The target was a PIN domain from Moraxella.

Target sequence: MTTYVIDTNVLLRYLLRDDERQYQLAKPYFISKQHNLYLPIHVLCEAVWFIKHRLKVPRCAIAALLTDLVASDNVITEKNSFDQGIAFLQNGGDFADGVIADFVCHLEDAVLLTFDKNASKIADKFNITNELL

Starting minibinder sequence: MNYTVELELVENDGYAIYVLMVKSKKTGKITAALYSAKISKKIIARLIREYVEEKFGDNPYYEEIMELAEEAIEELLKQ

The two are predicted to dock like this:
């Protein structure tokens, strides 16, 4: 069974349908269950940044879109990092910061070092050891 | 009502995107879709109907959700 690794541009064309030709080319890979889709966590970070900061889509809509996107069993991503990214996003933070914070949970004696007061506050909520500079 | 359906246009930095949000009042769960404003309003209306049928066709409140979606579509097409 083939695994397709999806880059940011392909993902955005599918999610936005802002280029009909590229959308029609991408669509079969997202709707078929005859293969696996791998969504790299850094691709998701990049896509979420664009949709949130350049397009100004509300956080709740982004979280819903991403959750539905990864709900199928044939869609593969770094599940723990994804879940922490969604948690940060839904609590007023950035998806990427949640992904970064997840690494603290998997490293021995780790501390999230940040200048971002908001990221530090959300990390505290999820009991993620952090140091605000 | 058991659901809300909203279609919001967000514009920034030369981008224009319609954001569809269907929210369950009971659970707070949101289902969402994005439609580029480069797509014609008549096509967006068709895509919304197809999306609601796909996601909610087996939902006990499907008729309510589709009626709310048709109200949002009517507003869209007036513009």
């Amino acid at each position: 069974m083939t695994t397709y690794v999806i880059d940011t541009n392909v993902l955005l064309r599918y999610l936005l349908r802002d280029d009909e030709r590229q959308y029609q080319l991408a669509k079969p890979y997202f709707i078929s269950k005859q293969h696996n889709l791998y969504l790299p966590i850094h691709v998701l970070c990049e896509a979420v940044w664009f949709i949130k900061h350049r397009l100004k889509v509300p956080r709740c809509a982004i979280a819903a879109l991403l959750t539905d996107l990864v709900a199928s069993d044939n869609v593969i991503t770094e599940k723990n990092s994804f879940d922490q990214g969604i948690a940060f996003l839904q609590n007023g933070g950035d998806f990427a910061d949640g992904v970064i914070a997840d690494f603290v949970c998997h490293l021995e004696d780790a501390v999230l070092l940040t200048f971002d007061k908001n990221a530090s506050k959300i990390a505290d909520k999820f009991n993620i050891t952090n140091e605000l500079l | 009502m058991n659901y809300t359906v909203e279609l919001e246009l967000v514009e920034n930095d030369g981008y224009a995107i319609y954001v569809l949000m269907v929210k369950s009042k009971k659970t707070g769960k949101i289902t969402a879709a994005l439609y580029s404003a480069k797509i014609s309003k008549k096509i967006i209306a068709r895509l919304i109907r197809e999306y609601v049928e796909e996601k909610f066709g087996d939902n006990p409140y499907y008729e309510e959700i589709m009626e709310l979606a048709e109200e949002a579509i009517e507003e869209l097409l007036k513009q």

All structures and outcomes here were predicted rather than measured, and real binding may differ.

## Variant 1: I30L/L34A

I30L/L34A was predicted to weaken binding greatly. On binder strand 3, L34 had rested against the target's hydrophobic L16, V57 and L65, a patch that alanine hardly reached. L30 kept target C60 but lost A64. Reduced nonpolar contact probably explained the loss, and the starting design remained the parent.

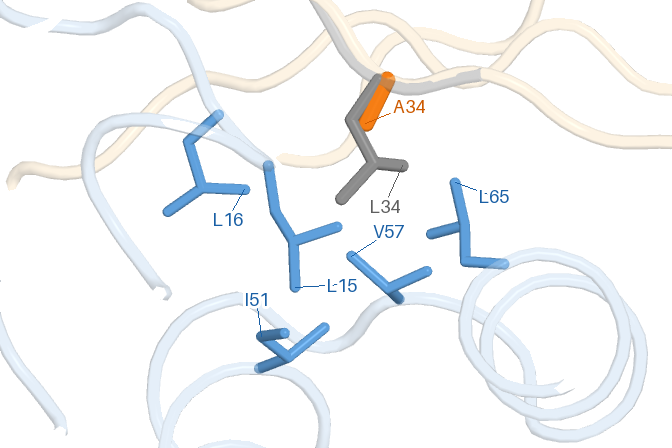
L34A beside target L16, V57 and L65, with the old side chain gray, the new one orange and target residues blue. These views use one predicted model apiece and draw its polar contacts as dashes; the text follows the consensus of the predictions, so the two can differ.

## Variant 2: Y35F/I39Y

Y35F/I39Y ranked better and became the parent. In a binder loop, I39 had simply leaned on target R17, whereas tyrosine hydrogen-bonded to the backbone of target R17 and E20. On strand 3, F35 gave up a marginal contact with target L16. Binder K38 gained a hydrogen bond to the target D18 backbone, while binder S36 lost its backbone bond to L16. The new loop bonds may have helped, though neither substitution was tested alone.

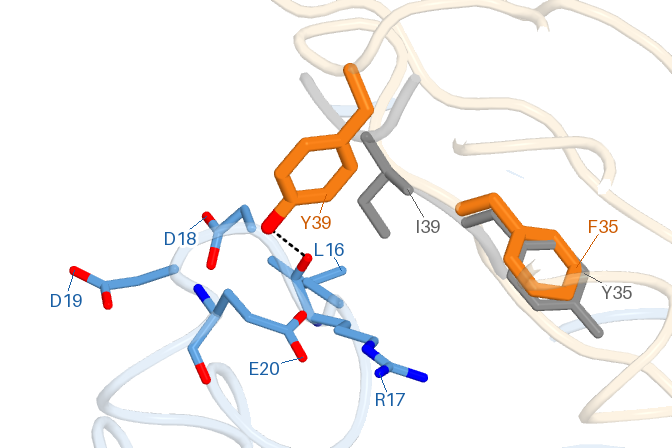
I39Y and Y35F near target L16, R17, D18 and E20.

## Variant 3: M21Y/Y39N

Predicted binding improved with M21Y/Y39N, and both substitutions were carried forward. Y21 on strand 2 met target A61, as methionine had, and the smaller N39 kept the bond to the target backbone at R17 but not E20. Binder I17 gained contact with target L16 and L55, and L34 with L16, while binder V19 and I30 lost contacts. The gain may have reflected this repacking.

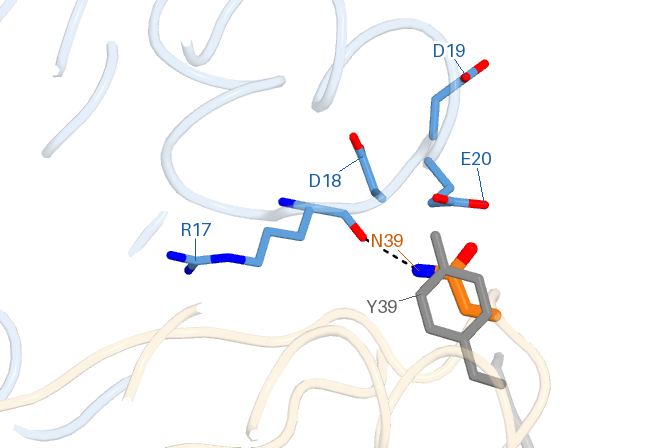
Y39N alongside target R17, D18, D19 and E20.

## Variant 4: T31Y/E50D

T31Y/E50D was predicted to be tolerated, without displacing the parent. On strand 3, tyrosine only grazed target A64 and D68, like threonine before it. Shortening E50 on helix 1 removed a salt bridge to target K27, which therefore appeared dispensable.

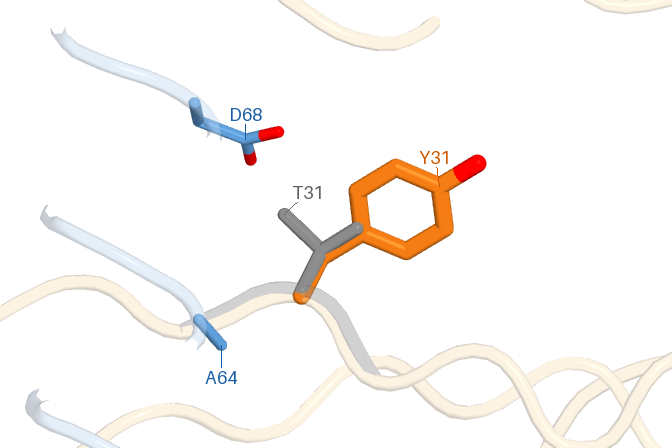
T31Y near target A64 and D68.

## Variant 5: A32L/L47Y

A32L/L47Y produced a large predicted loss and was dropped. On strand 3, L32 added target L65 to the existing A61 contact. On helix 1, Y47 kept target R17 and exchanged Y23 for contact and a hydrogen bond with E20. Binder I17 lost target L16. Despite the added contacts, leucine may have been too bulky so close to the target helix.

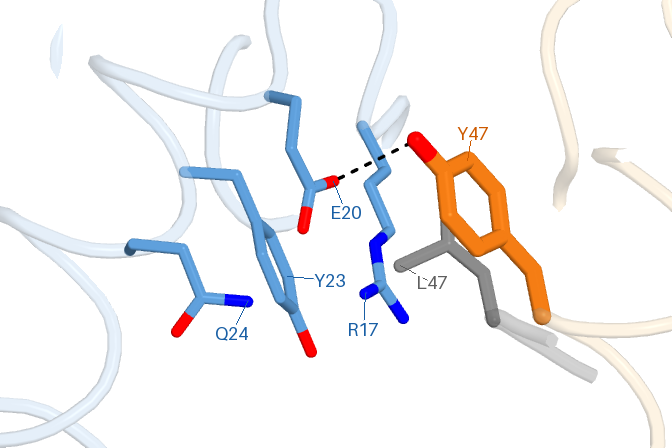
L47Y among target R17, E20, Y23 and Q24.

## Variant 6: I17R/E54Y

I17R/E54Y ranked far worse than the parent. I17 on strand 2 had lain against target L16 and L55; arginine kept L55 and formed a salt bridge with D18. Y54 on helix 1 reached target I31, while binder L34 lost target I51. A charge beside the hydrophobic patch plausibly cost more than the salt bridge returned, but E54Y could also have contributed.

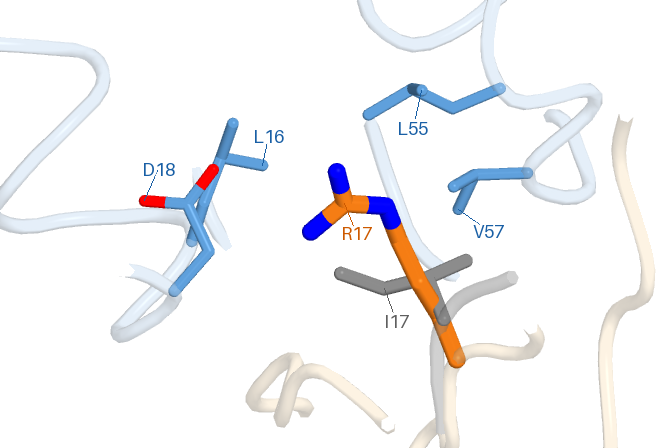
I17R with target L16, D18, L55 and V57.

## Variant 7: F35Q/S36Y

F35Q/S36Y was predicted to be severely damaging. On strand 3, Q35 lost the contact that phenylalanine made with target R17 in this parent. Y36 stayed against target D18 but lost the backbone bond to L16. Hydrogen bonds from binder L34 and N39 to target R17 also disappeared. The strand seemed to have been unseated from the target loop, and new salt bridges elsewhere did not compensate.

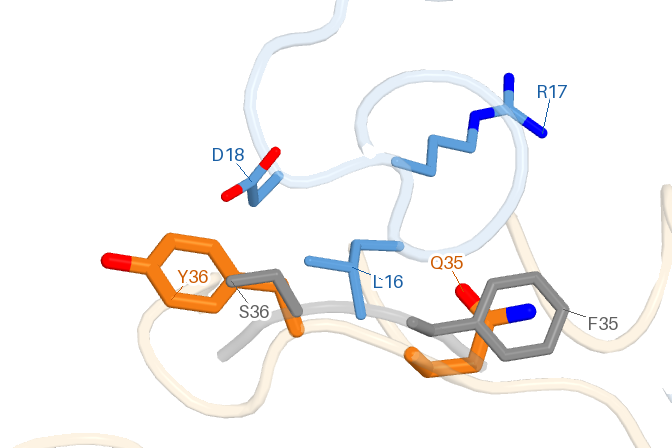
S36Y and F35Q beside target L16, R17 and D18.

## Variant 8: N12E/L34A

N12E/L34A reduced predicted binding. On strand 1, E12 still touched target K56 but lost the hydrogen bond to the R54 backbone, perhaps because glutamate lacks asparagine's donor group. A34 retained target L16 and its backbone bond to R17, but lost I51, V57 and L65. Either change could have mattered, and the result agreed with variant 1 in disfavoring a small residue at 34.

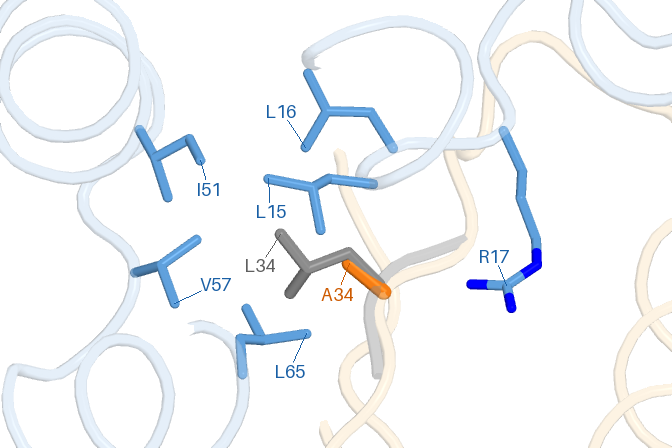
L34A facing target L16, R17, I51, V57 and L65.

## Variant 9: Y15E/Y21M

Predicted binding was essentially unchanged by Y15E/Y21M, so the parent was kept. Y15 on strand 2 had covered target F50, R54 and L55. Glutamate lost F50 but kept L55 and formed a salt bridge with R54, possibly an even trade. Restored M21 contacted target A61 just as tyrosine had.

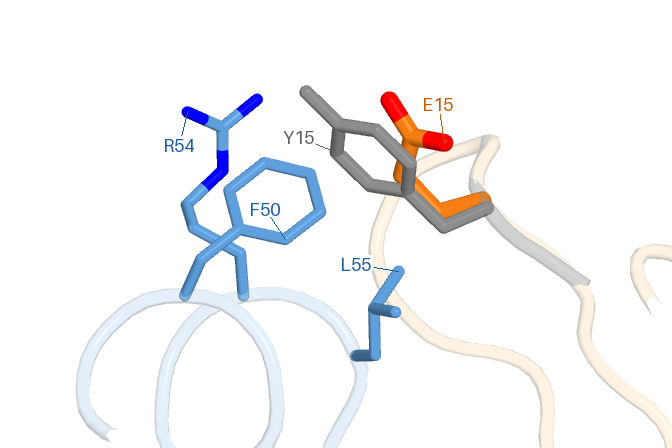
Y15E against target F50, R54 and L55.

## Variant 10: Y15E/S24D

Y15E/S24D ranked level with the parent and was not retained. Here E15 touched target L55 without the salt bridge to R54, and position 24 on strand 2 made no lasting target contact in either form. This suggested that neither the ring at 15 nor a compensating salt bridge was essential.

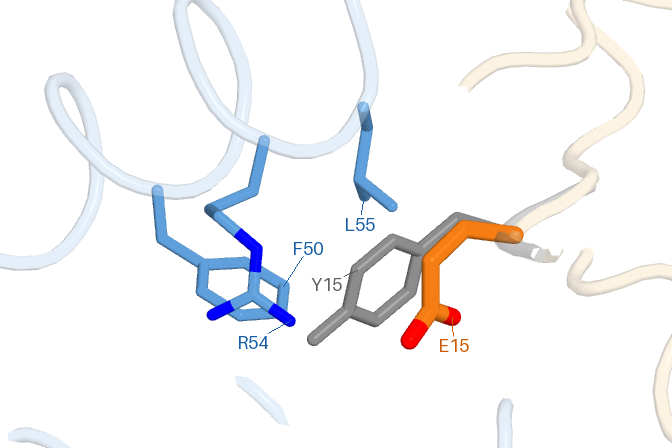
Y15E with target F50, R54 and L55.

## Variant 11: V10W/A32L

V10W/A32L was predicted to weaken binding sharply. On strand 1, tryptophan contacted target P58 where valine had met K56. L32 again reached target A61 and L65, while binder Y21 lost A61 and binder L34 lost V57. Another large loss with A32L supported the idea that it crowded the interface, although tryptophan's share was unresolved.

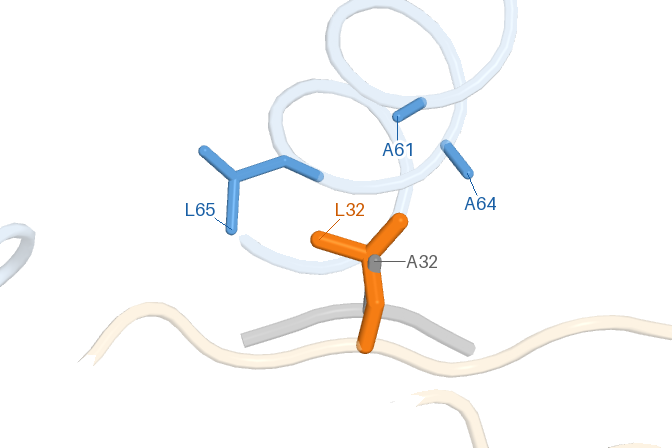
A32L facing target A61, A64 and L65.

## Variant 12: D13E/L47Y

D13E/L47Y was predicted to be tolerated, and the parent stood. Binder loop residue 13 had no consistent target contact before or after. Y47 kept target R17 and Y23 and added a hydrogen bond to E20, while some hydrophobic contacts of binder I17 and L34 lapsed. Tolerance of L47Y here pointed to A32L as the likelier cause of the loss in variant 5.

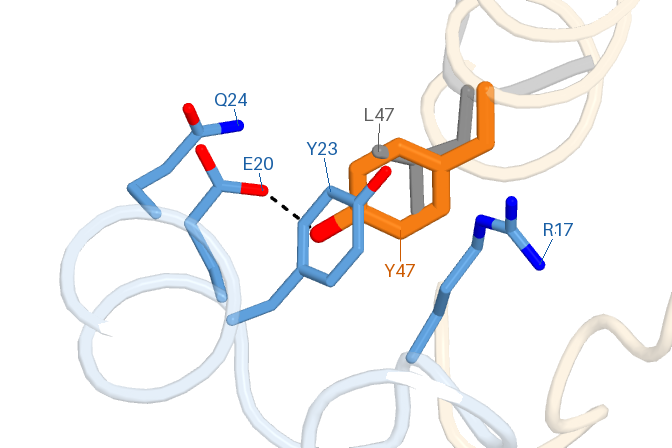
L47Y near target R17, E20, Y23 and Q24.

## Variant 13: Y15E/I17V

Y15E/I17V gave neither a predicted gain nor a loss and was not carried forward. E15 paired with target R54 and touched L55. The shorter V17 lost target L16 and only skimmed L55 and V57. Close packing at 17 thus seemed optional, so any harm from arginine there more likely came from its charge or size.

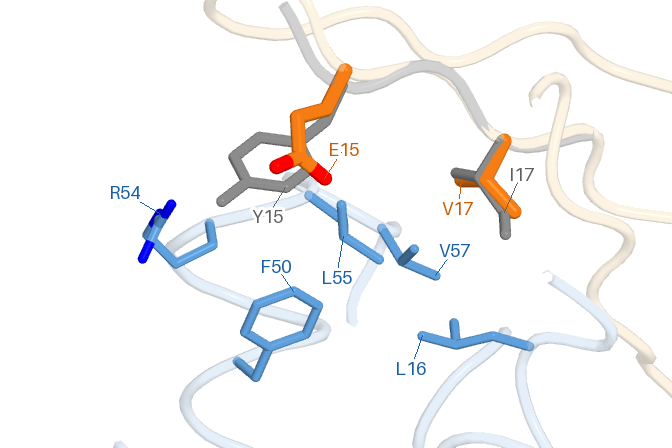
Y15E and I17V beside target L16, F50, R54, L55 and V57.

## Variant 14: L34N/N39L

L34N/N39L ranked far worse. The binder could not be placed reliably on the target, so no new contacts could be read. In the parent, L34 sat among target L16, I51, V57 and L65, and N39 bonded to the target R17 backbone. A polar amide would suit that nonpolar patch poorly, and a leucine side chain cannot hydrogen-bond, so both substitutions were plausible causes.

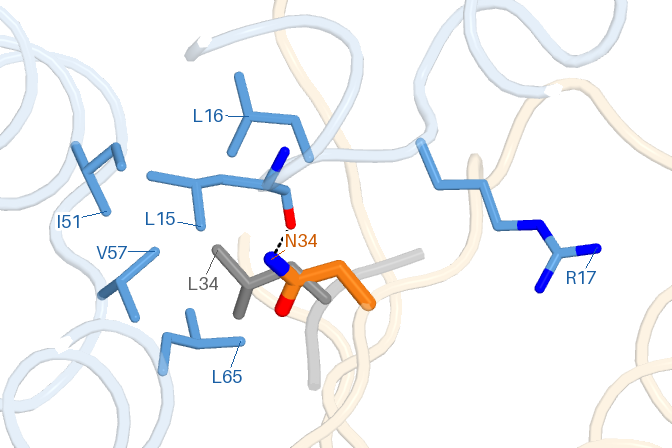
L34N with target L16, I51, V57 and L65.

## Variant 15: Y15D/A32P

With Y15D/A32P, predicted binding stayed about the same and the parent was retained. D15 formed a salt bridge with target R54 and touched L55. P32 contacted target A61, A64 and L65. Proline often disrupts strands, but its compact ring apparently fitted a space too tight for leucine.

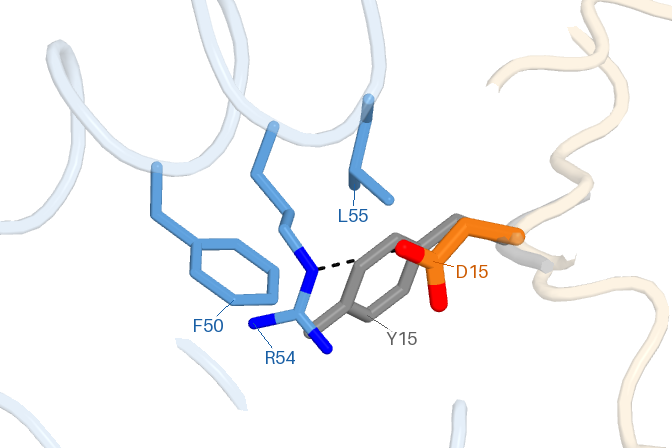
Y15D near target F50, R54 and L55.

## Variant 16: E8W/N12M

E8W/N12M was predicted to be damaging. On strand 1, E8 had only brushed target P58, and tryptophan found no stable partner. M12 kept target K56 but lost the hydrogen bond to the R54 backbone. That bond had also gone in variant 8, suggesting a role for asparagine, though neither variant isolated it.

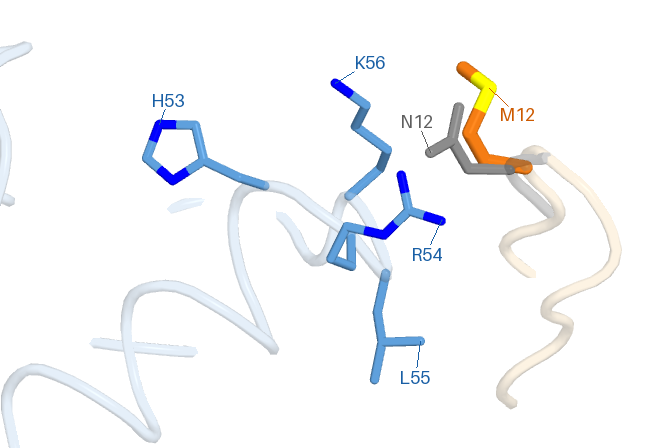
N12M alongside target H53, R54, L55 and K56.

## Variant 17: L34R/R46E

Predicted binding fell steeply with L34R/R46E, and no dependable bound arrangement emerged. Arginine at 34 would have brought a charge into the target's hydrophobic patch. On helix 1, R46E would have turned a salt bridge with target E20 into a meeting of like charges. Both explanations were inferred from the parent alone.

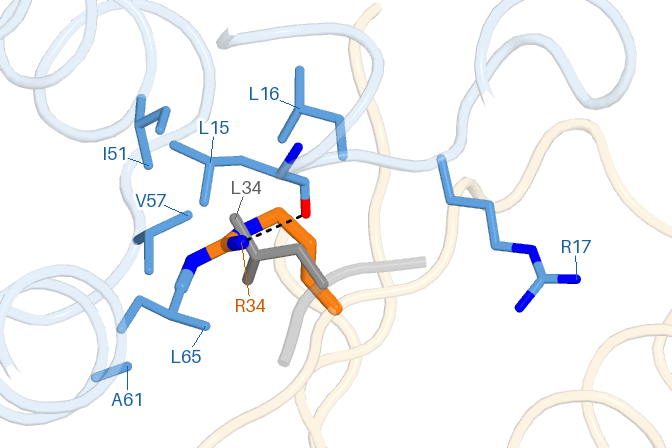
L34R with target L16, I51, V57, A61 and L65.

## Variant 18: A33Y/K38Y

A33Y/K38Y brought a large predicted loss. On strand 3, Y33 hydrogen-bonded to target R17, which alanine had scarcely reached, while loop residue 38 lost a faint contact with target D18. Binder L34 lost its backbone bond to R17, and binder Y15 and I17 lost target R54 and L16, respectively. As in variant 7, added bulk may have disturbed the strand's fit against the target loop.

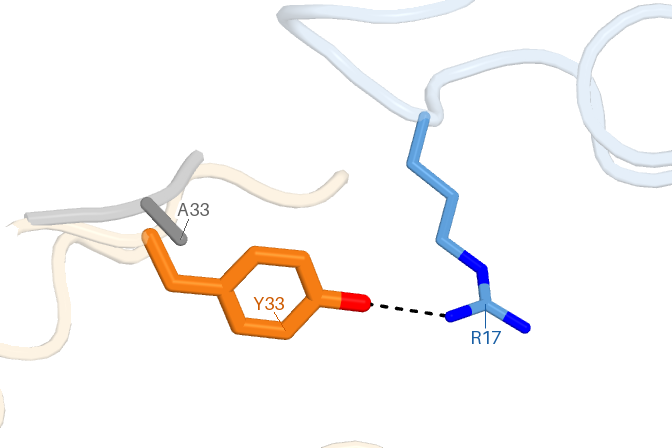
A33Y beside target R17.

## Final design

The best design was variant 3, which carried M21Y/Y35F/I39N relative to the start. It ranked far better than the starting design, and its interface was predicted with confidence.

Final sequence: MNYTVELELVENDGYAIYVLYVKSKKTGKITAALFSAKNSKKIIARLIREYVEEKFGDNPYYEEIMELAEEAIEELLKQ

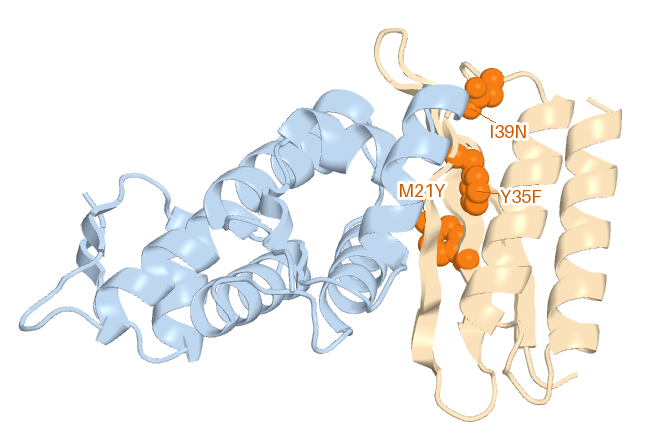
The whole final complex, with the target pale blue, the binder pale orange and side chains that differ from the start as orange spheres.

## What the predictions favored

The predictions favored an interface centered on binder strand 3, with leucine at 34 filling the patch formed by target L16, I51, V57 and L65. Beside it, they favored F35 against target R17, backbone hydrogen bonds from binder L34 and S36 to target R17 and L16, and a side chain at 39 able to bond to the R17 backbone. Binder position 32 suited a compact residue, alanine or proline, against target A61, which either tyrosine or methionine at 21 could also cover. Asparagine at 12 appeared useful for bonding to the target R54 backbone.

The edges were more permissive: binder position 15 accepted acidic residues, 17 valine, 47 tyrosine and 50 aspartate. The changes to avoid, all inferred from paired substitutions, were a small, polar or charged residue at 34, leucine at 32, arginine at 17, and bulky replacements at 33 or 36. Extra salt bridges or hydrogen bonds did not rescue predicted binding when the central fit was disturbed.